A protein surface that mixes small hydrophobic side chains with glutamines and charged groups poses a double problem: a binder must cover the greasy atoms while leaving the polar ones with partners or water. Here that surface, formed mostly by helices, belongs to a Streptomyces peptidase M41 domain-containing protein, and the binder is an antibody Fv.

Target, possibly one domain of the protein: MTRRLLAEHEAAHAVVAAHYGQTVDSIRVGQQQGETRYSGTATPREHAAISAAGDLFNRELGTVRYEDFGCGDLADIEREHGLHALWRANRDARAVLVGQRQLVLDLADRLMDTPVLQLG

Starting design: VH: QVQLVQSGAEVKKPGASVKVSCKAFGYIFINYAIHWVRQAPGQGLEWVGWIVPQFDLARYAQKFQGRVTMTRDTSISTAYMELSRLRSDDTAVYYCARSLGGGPNGPLAYWGQGTMVTVSS VL: DIQMTQSPSSVSASVGDRVTIACQASQSIGYNLNWYQQRPGKAPQLLIYKANTLQSGVPSRFSGSGSGTDFTLTINSLQPEDFATYYCQQDVGGTLTFGGGTKLEIK

Folding the sequences together gives this model.
Amino acid sequence: MTRRLLAEHEAAHAVVAAHYGQTVDSIRVGQQQGETRYSGTATPREHAAISAAGDLFNRELGTVRYEDFGCGDLADIEREHGLHALWRANRDARAVLVGQRQLVLDLADRLMDTPVLQLG
Amino acid sequence: QVQLVQSGAEVKKPGASVKVSCKAFGYIFINYAIHWVRQAPGQGLEWVGWIVPQFDLARYAQKFQGRVTMTRDTSISTAYMELSRLRSDDTAVYYCARSLGGGPNGPLAYWGQGTMVTVSS
Amino acid sequence: DIQMTQSPSSVSASVGDRVTIACQASQSIGYNLNWYQQRPGKAPQLLIYKANTLQSGVPSRFSGSGSGTDFTLTINSLQPEDFATYYCQQDVGGTLTFGGGTKLEIK
Repeated sequence: MTRRLLAEHEAAHAVVAAHYGQTVDSIRVGQQQGETRYSGTATPREHAAISAAGDLFNRELGTVRYEDFGCGDLADIEREHGLHALWRANRDARAVLVGQRQLVLDLADRLMDTPVLQLG
Repeated sequence: QVQLVQSGAEVKKPGASVKVSCKAFGYIFINYAIHWVRQAPGQGLEWVGWIVPQFDLARYAQKFQGRVTMTRDTSISTAYMELSRLRSDDTAVYYCARSLGGGPNGPLAYWGQGTMVTVSS
Repeated sequence: DIQMTQSPSSVSASVGDRVTIACQASQSIGYNLNWYQQRPGKAPQLLIYKANTLQSGVPSRFSGSGSGTDFTLTINSLQPEDFATYYCQQDVGGTLTFGGGTKLEIK
């Protein structure tokens, strides 16, 4: 398990949150876990897409071999929004992240050097 | 209407620094990247770098790494490019430009009027 | 960095002619190629993005084609206002590089 995987995971959350007009307040990459905090008026569907973004980027778009890290994000979506919402959240996140893959990678690079970003 | 308005022309001596501003109008400033592109007299276009205001995240062309800093002030919708340790071959028109889409990738759809920076002894 | 090579560096043509300008990337960039027009004393203007999509307001006499490493800008029925310098530009990988430019002069 690498800090790079976490950095890409959290950067993906931040990029999708920003896509939906949220203010990204902070991004944190720790030794074993990370956190992206954001605020705004996102709809439930948009929140679900933001939540799905980390694991989706790691699975499909990342530079590091995916492991089952951060399962809590997907369980949270299913618990709060149902199975259909989970599939829709992945599709919505994928649509954003495919077009912004390089931005996620650049933000992850920044997080490798500066593991806590206060933005907002 | 999307508009980018740049600061006025600058004349500098070698070794000095210059800071060019680019004020954005007609869109939500933090949602789009701002690029800086320069053009020396009689020469082609040269990409200097970009900033994504939302993340205060910048990337620079390798040629300028260590001499350029791109910043922004979101409260006044303004991006800045500062180039230090100027030399005569930094004499150019410096443009800011906004991407067509939200991220830094993609075409540069909207351009400022340019800022002439002259470096002479 | 991905190098962009434009040819020719300049071309002279008459009003009404068909002009082609070539751009070659040092490695495959897919369709991630943009074209700009710069008239003397003015900022560049986007003409074409994604190799073949015309920007809003661009006359239909402009067209783009190509993918991978080889790209072409075509101007059909050249007009006096098309006297300008044209640049290609790639936007892959988070960096941008421009071609050296092609100056179009009217005979």

All structures and effects on binding are computed, not measured. Antibody residues carry HC or LC for the heavy or light chain, residues without a prefix are the target's, and numbering is sequential along each chain. Each variant is built on and compared with the baseline, the best design so far.

The first variant is HC Phe55Leu + HC Asn105Gln. The phenylalanine, in CDR-H2, nestles among Ala14, Val15, Ala18, Val24 and Leu107, while the CDR-H3 asparagine grazes Gln102. Predicted verdict: a large loss. No reliable pose emerges, but leucine may be too small for this hydrophobic pocket.

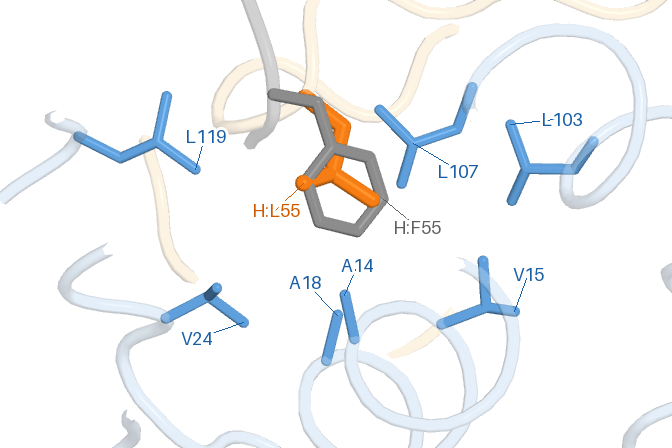
HC Phe55Leu near Ala14, Val15 and Leu107, with the old side chain gray, the new one orange and target residues blue. The close-ups each come from a single predicted structure, whose polar contacts are dashed; the description keeps to bonds found in a majority of the models.

HC Phe55Tyr + HC Leu57Ile alters the same ring and a nearby leucine that rests against Asp106, Leu107 and Arg110. Predicted binding deteriorates sharply, and the pose is uncertain. A buried hydroxyl or isoleucine's branching near the backbone could be responsible.

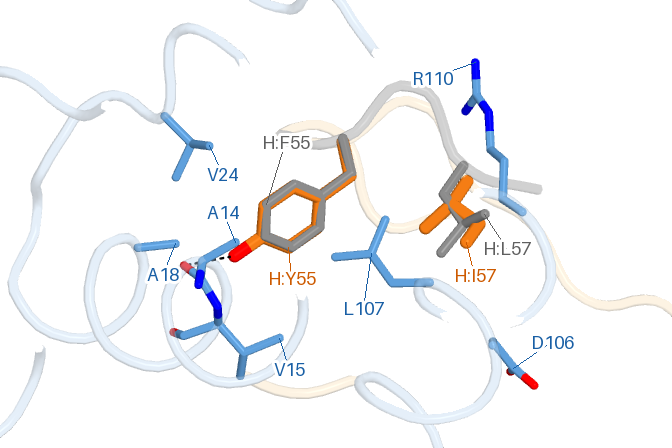
HC Phe55Tyr + HC Leu57Ile with Val15, Asp106, Leu107 and Arg110.

HC Trp50Gly + LC Gly93Arg replaces a CDR-H2 tryptophan lying against Asp106 and a CDR-L3 glycine brushing Gln102. With both in place, the modelled binder underperforms the baseline. Neither new residue holds a contact, and although HC Val52 now meets Leu103, HC Gln54 loses its hydrogen bond to the Gln22 backbone. Removing the large ring may let the loop shift.

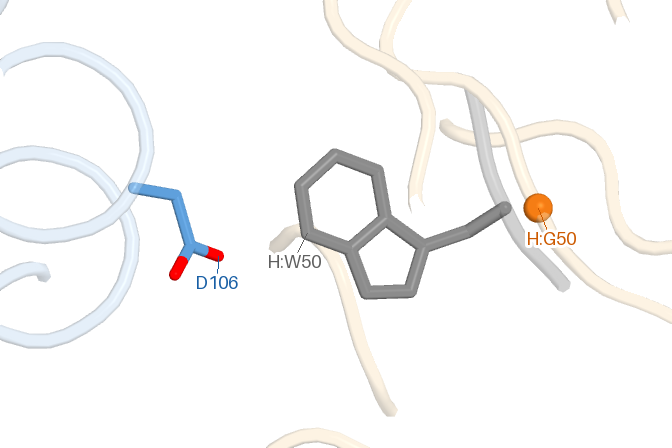
HC Trp50Gly beside Asp106.

In CDR-H3, HC Gly103His + HC Pro104Val changes a glycine that skims Gln100 and a proline seated on Leu103. Predicted verdict: neutral. Histidine leans on Gln100 while valine scarcely reaches Leu103, so one contact may offset the other. The baseline stays.

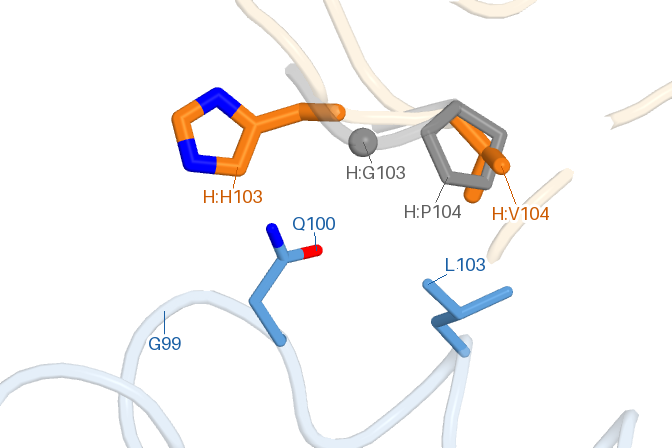
HC Gly103His + HC Pro104Val with Gly99, Gln100 and Leu103.

HC Phe55Met + LC Gly93Thr revisits the pocket ring and the glycine beside Gln102. Computed binding falls far below the baseline, with no dependable pose. Flexible methionine may substitute poorly for a rigid ring.

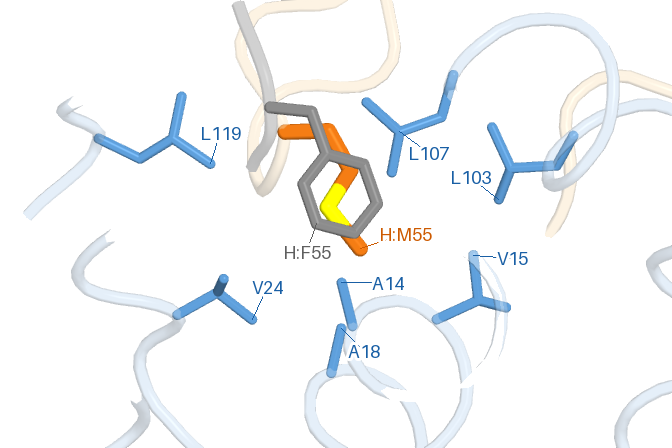
HC Phe55Met among Ala14, Val15, Val24 and Leu107.

HC Phe55Val + HC Asp56Gln changes the ring and its neighbour, whose backbone hydrogen-bonds to Arg110. This binder is expected to fall well short of the baseline. Its placement is unresolved, though valine would probably leave much of the pocket empty.

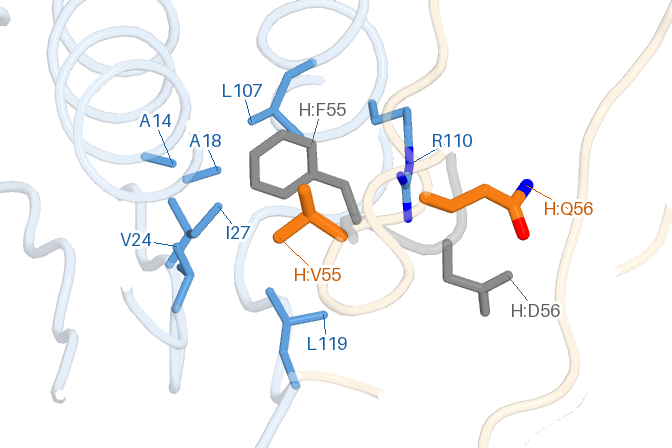
HC Phe55Val + HC Asp56Gln with Ala18, Val24, Leu107 and Arg110.

HC Phe55Tyr + HC Asp56Glu keeps a ring at the pocket and an acid beside Arg110. Predicted verdict: a large loss. Again no trustworthy pose results. Both tyrosine variants are consistent with a pocket that dislikes a hydroxyl, though neither isolates it.

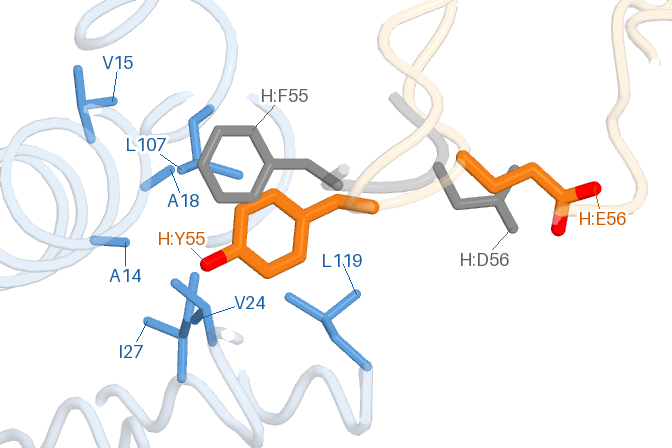
HC Phe55Tyr + HC Asp56Glu, laid onto the baseline's pose, with Ala14, Val24 and Leu107.

HC Ile30Lys + LC Val92Ile changes residues in CDR-H1 and CDR-L3 that have no lasting contact with the target. Predicted binding improves, and this becomes the baseline. Lysine hydrogen-bonds to Thr23 on a target strand, while the new isoleucine makes no steady contact. The long, polar lysine is the likelier contributor.

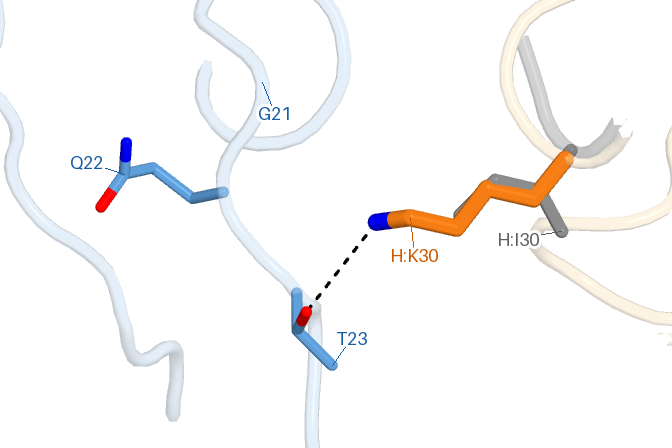
HC Ile30Lys with Gly21, Gln22 and Thr23.

HC Gly102Phe + HC Asn105Ser replaces a CDR-H3 glycine without a stable contact and the asparagine, here hydrogen-bonded to the Gly99 backbone. The result is predicted to outbind the baseline, and both changes carry forward. Phenylalanine lies against Ala18, His19, Gln100 and Leu103, and its backbone bonds to Gln100; serine only brushes Gly99 and Gln100. The newly covered surface plausibly outweighs the lost bond.

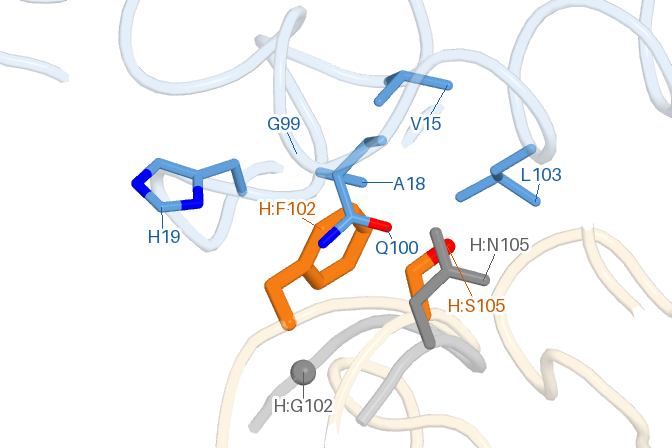
HC Gly102Phe + HC Asn105Ser with Ala18, His19, Gln100 and Leu103.

HC Trp50Tyr + HC Gly103Glu alters the tryptophan on Asp106 and a glycine grazing Gln100 and Leu103. Predicted verdict: neutral, so neither is kept. Glutamate settles against Gly99 and Gln100, but tyrosine hardly meets Asp106, and HC Phe102 loses its Ala18 contact and Gln100 bond. These effects may cancel.

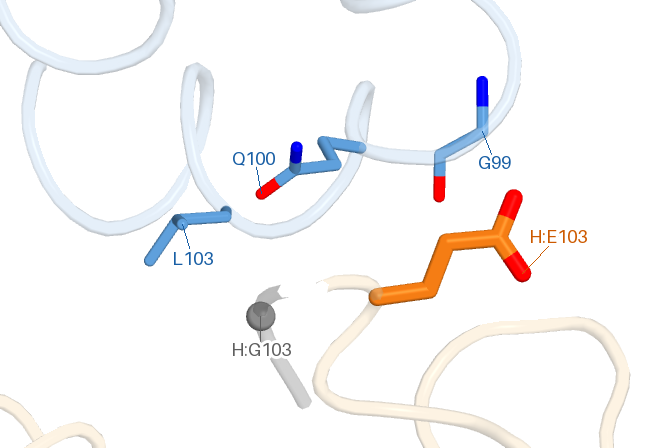
HC Gly103Glu with Gly99, Gln100 and Leu103.

HC Asn31Gln + HC Leu57Ser changes a CDR-H1 asparagine skimming Ala18 and Gly21, and the leucine on Asp106, Leu107 and Arg110. Modelled binding deteriorates. Glutamine bonds to the Gly21 backbone, but serine only grazes Leu103 and Arg110, and the bonds from HC Gln54 to Gln22 and HC Phe102 to Gln100 disappear. Serine is probably too small and polar to replace leucine's packing.

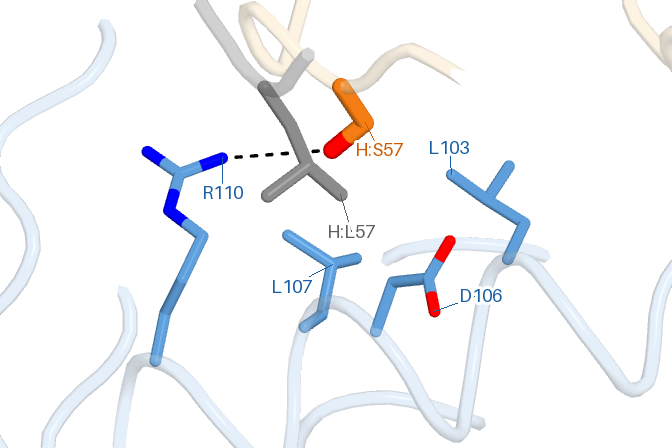
HC Leu57Ser with Asp106, Leu107 and Arg110.

HC Phe55Met + LC Gly94Ser replaces the pocket ring, which now also reaches Leu103, and a CDR-L3 glycine lightly touching Gln102. With these in place, the binder is predicted to trail the baseline. Methionine keeps Ala14, Val15, Leu107 and a backbone bond to Arg110, but gives up Ala18, Val24 and Leu103. Serine presses on Gln102 and HC Gln54 bonds to the Val24 backbone, apparently too little to repay a poorly filled pocket.

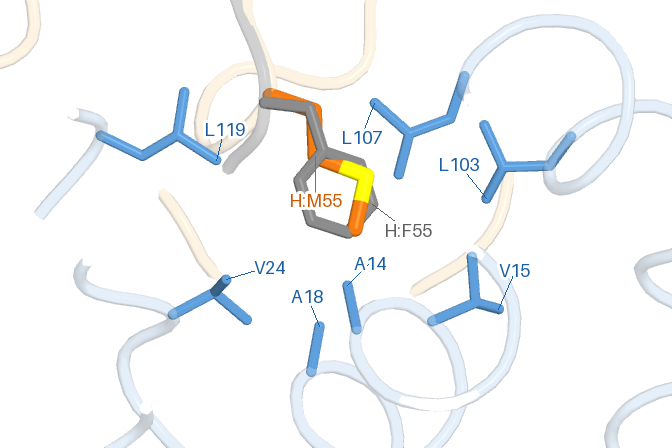
HC Phe55Met with Ala18, Val24, Leu103 and Leu107.

HC Ser99Thr + LC Gly94Ala adds a methyl group each to a CDR-H3 serine without steady contact and the same glycine beside Gln102. Predicted verdict: a gain, giving a new baseline. Their own contacts are unchanged, but the HC Ser105 backbone now bonds to Gln100. The loops may be better positioned, though the contacts leave the cause unclear.

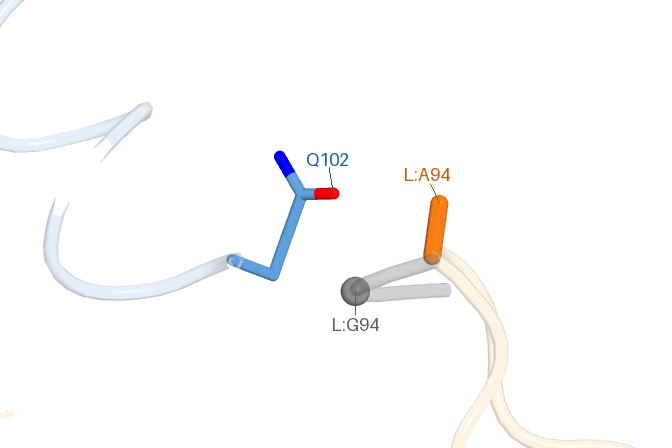
LC Gly94Ala beside Gln102.

HC Leu57Phe + HC Ser105Gly changes the leucine against Asp106 and Leu107 and that Gln100-bonded serine. Predicted binding drops steeply, with no reliable pose. The ring may crowd the helix, or glycine may loosen CDR-H3.

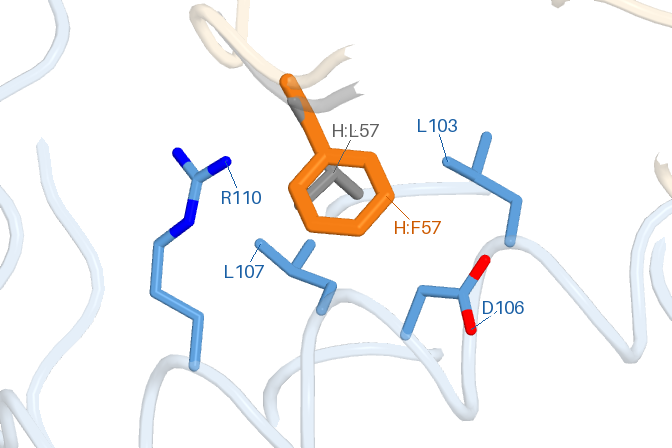
HC Leu57Phe with Leu103, Asp106, Leu107 and Arg110.

HC Lys30Ile + HC Asp56Tyr replaces the lysine bonded to Thr23 and the aspartate whose backbone bonds to Arg110. The modelled binder greatly underperforms the baseline. Isoleucine merely brushes Thr23, while tyrosine keeps the backbone bond. Losing the lysine's bond and a negative charge near Arg110 could both matter.

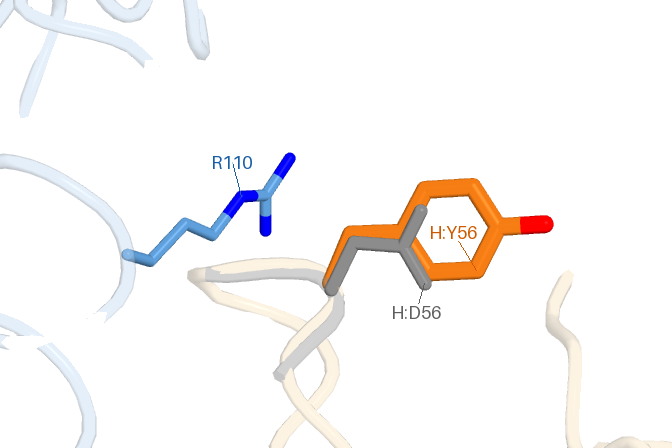
HC Asp56Tyr beside Arg110.

HC Gly103Leu + HC Ser105Asp alters the glycine grazing Gln100 and the serine bonded to it. Predicted verdict: a large loss. Leucine covers Ala18, His19 and Gln100, aspartate bonds to Gln100, HC Lys30 bonds to the Leu119 backbone, and HC Phe102 reaches Gly21. However, HC Phe102 leaves Ala18, HC Phe55 leaves Leu103, and HC Gln54 loses its Gln22 bond. Leucine may compete with its neighbouring ring for the same surface and displace both loops.

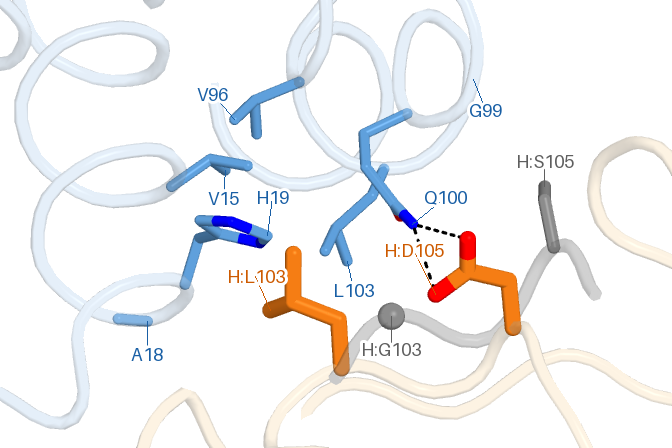
HC Gly103Leu + HC Ser105Asp with Ala18, His19, Gln100 and Leu103.

The best design combines HC Ile30Lys + HC Ser99Thr + HC Gly102Phe + HC Asn105Ser + LC Val92Ile + LC Gly94Ala. It is predicted to bind far better than the start, with a confidently modelled interface.

Final design: VH: QVQLVQSGAEVKKPGASVKVSCKAFGYIFKNYAIHWVRQAPGQGLEWVGWIVPQFDLARYAQKFQGRVTMTRDTSISTAYMELSRLRSDDTAVYYCARTLGFGPSGPLAYWGQGTMVTVSS VL: DIQMTQSPSSVSASVGDRVTIACQASQSIGYNLNWYQQRPGKAPQLLIYKANTLQSGVPSRFSGSGSGTDFTLTINSLQPEDFATYYCQQDIGATLTFGGGTKLEIK

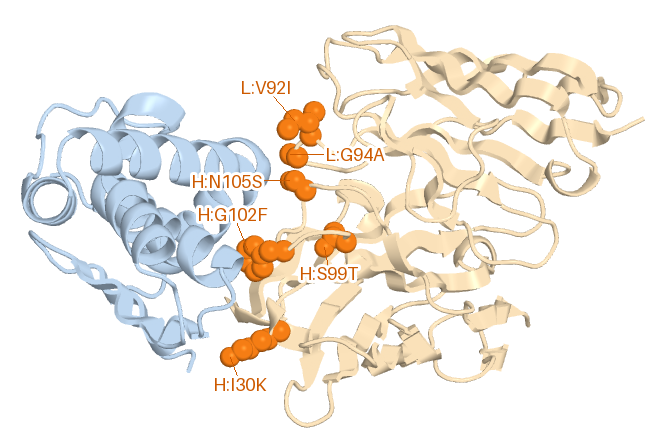
The whole final complex, with the target pale blue, the binder pale orange and side chains that differ from the start as orange spheres.

The predictions favor two aromatic anchors: HC Phe55 in the pocket around Ala14, Val15, Val24 and Leu107, and HC Phe102 against Ala18, His19 and Leu103. Around them they favor HC Leu57 on Asp106 and Leu107, an aromatic residue at HC position 50, and HC Pro104 on Leu103. Polar contacts complete the interface: HC Lys30 with Thr23, HC Gln54 with the Gln22 backbone, HC Arg59 in a salt bridge with Asp106, and the backbones of HC Asp56 and HC Ser105 with Arg110 and Gln100, respectively.

Because the changes come in pairs, each preference is an inference. Still, the predictions argue against replacing HC Phe55, HC Asp56 or HC Leu57, even with similar residues, against stripping the ring from HC position 50, and against new contacts that push the anchors out of place.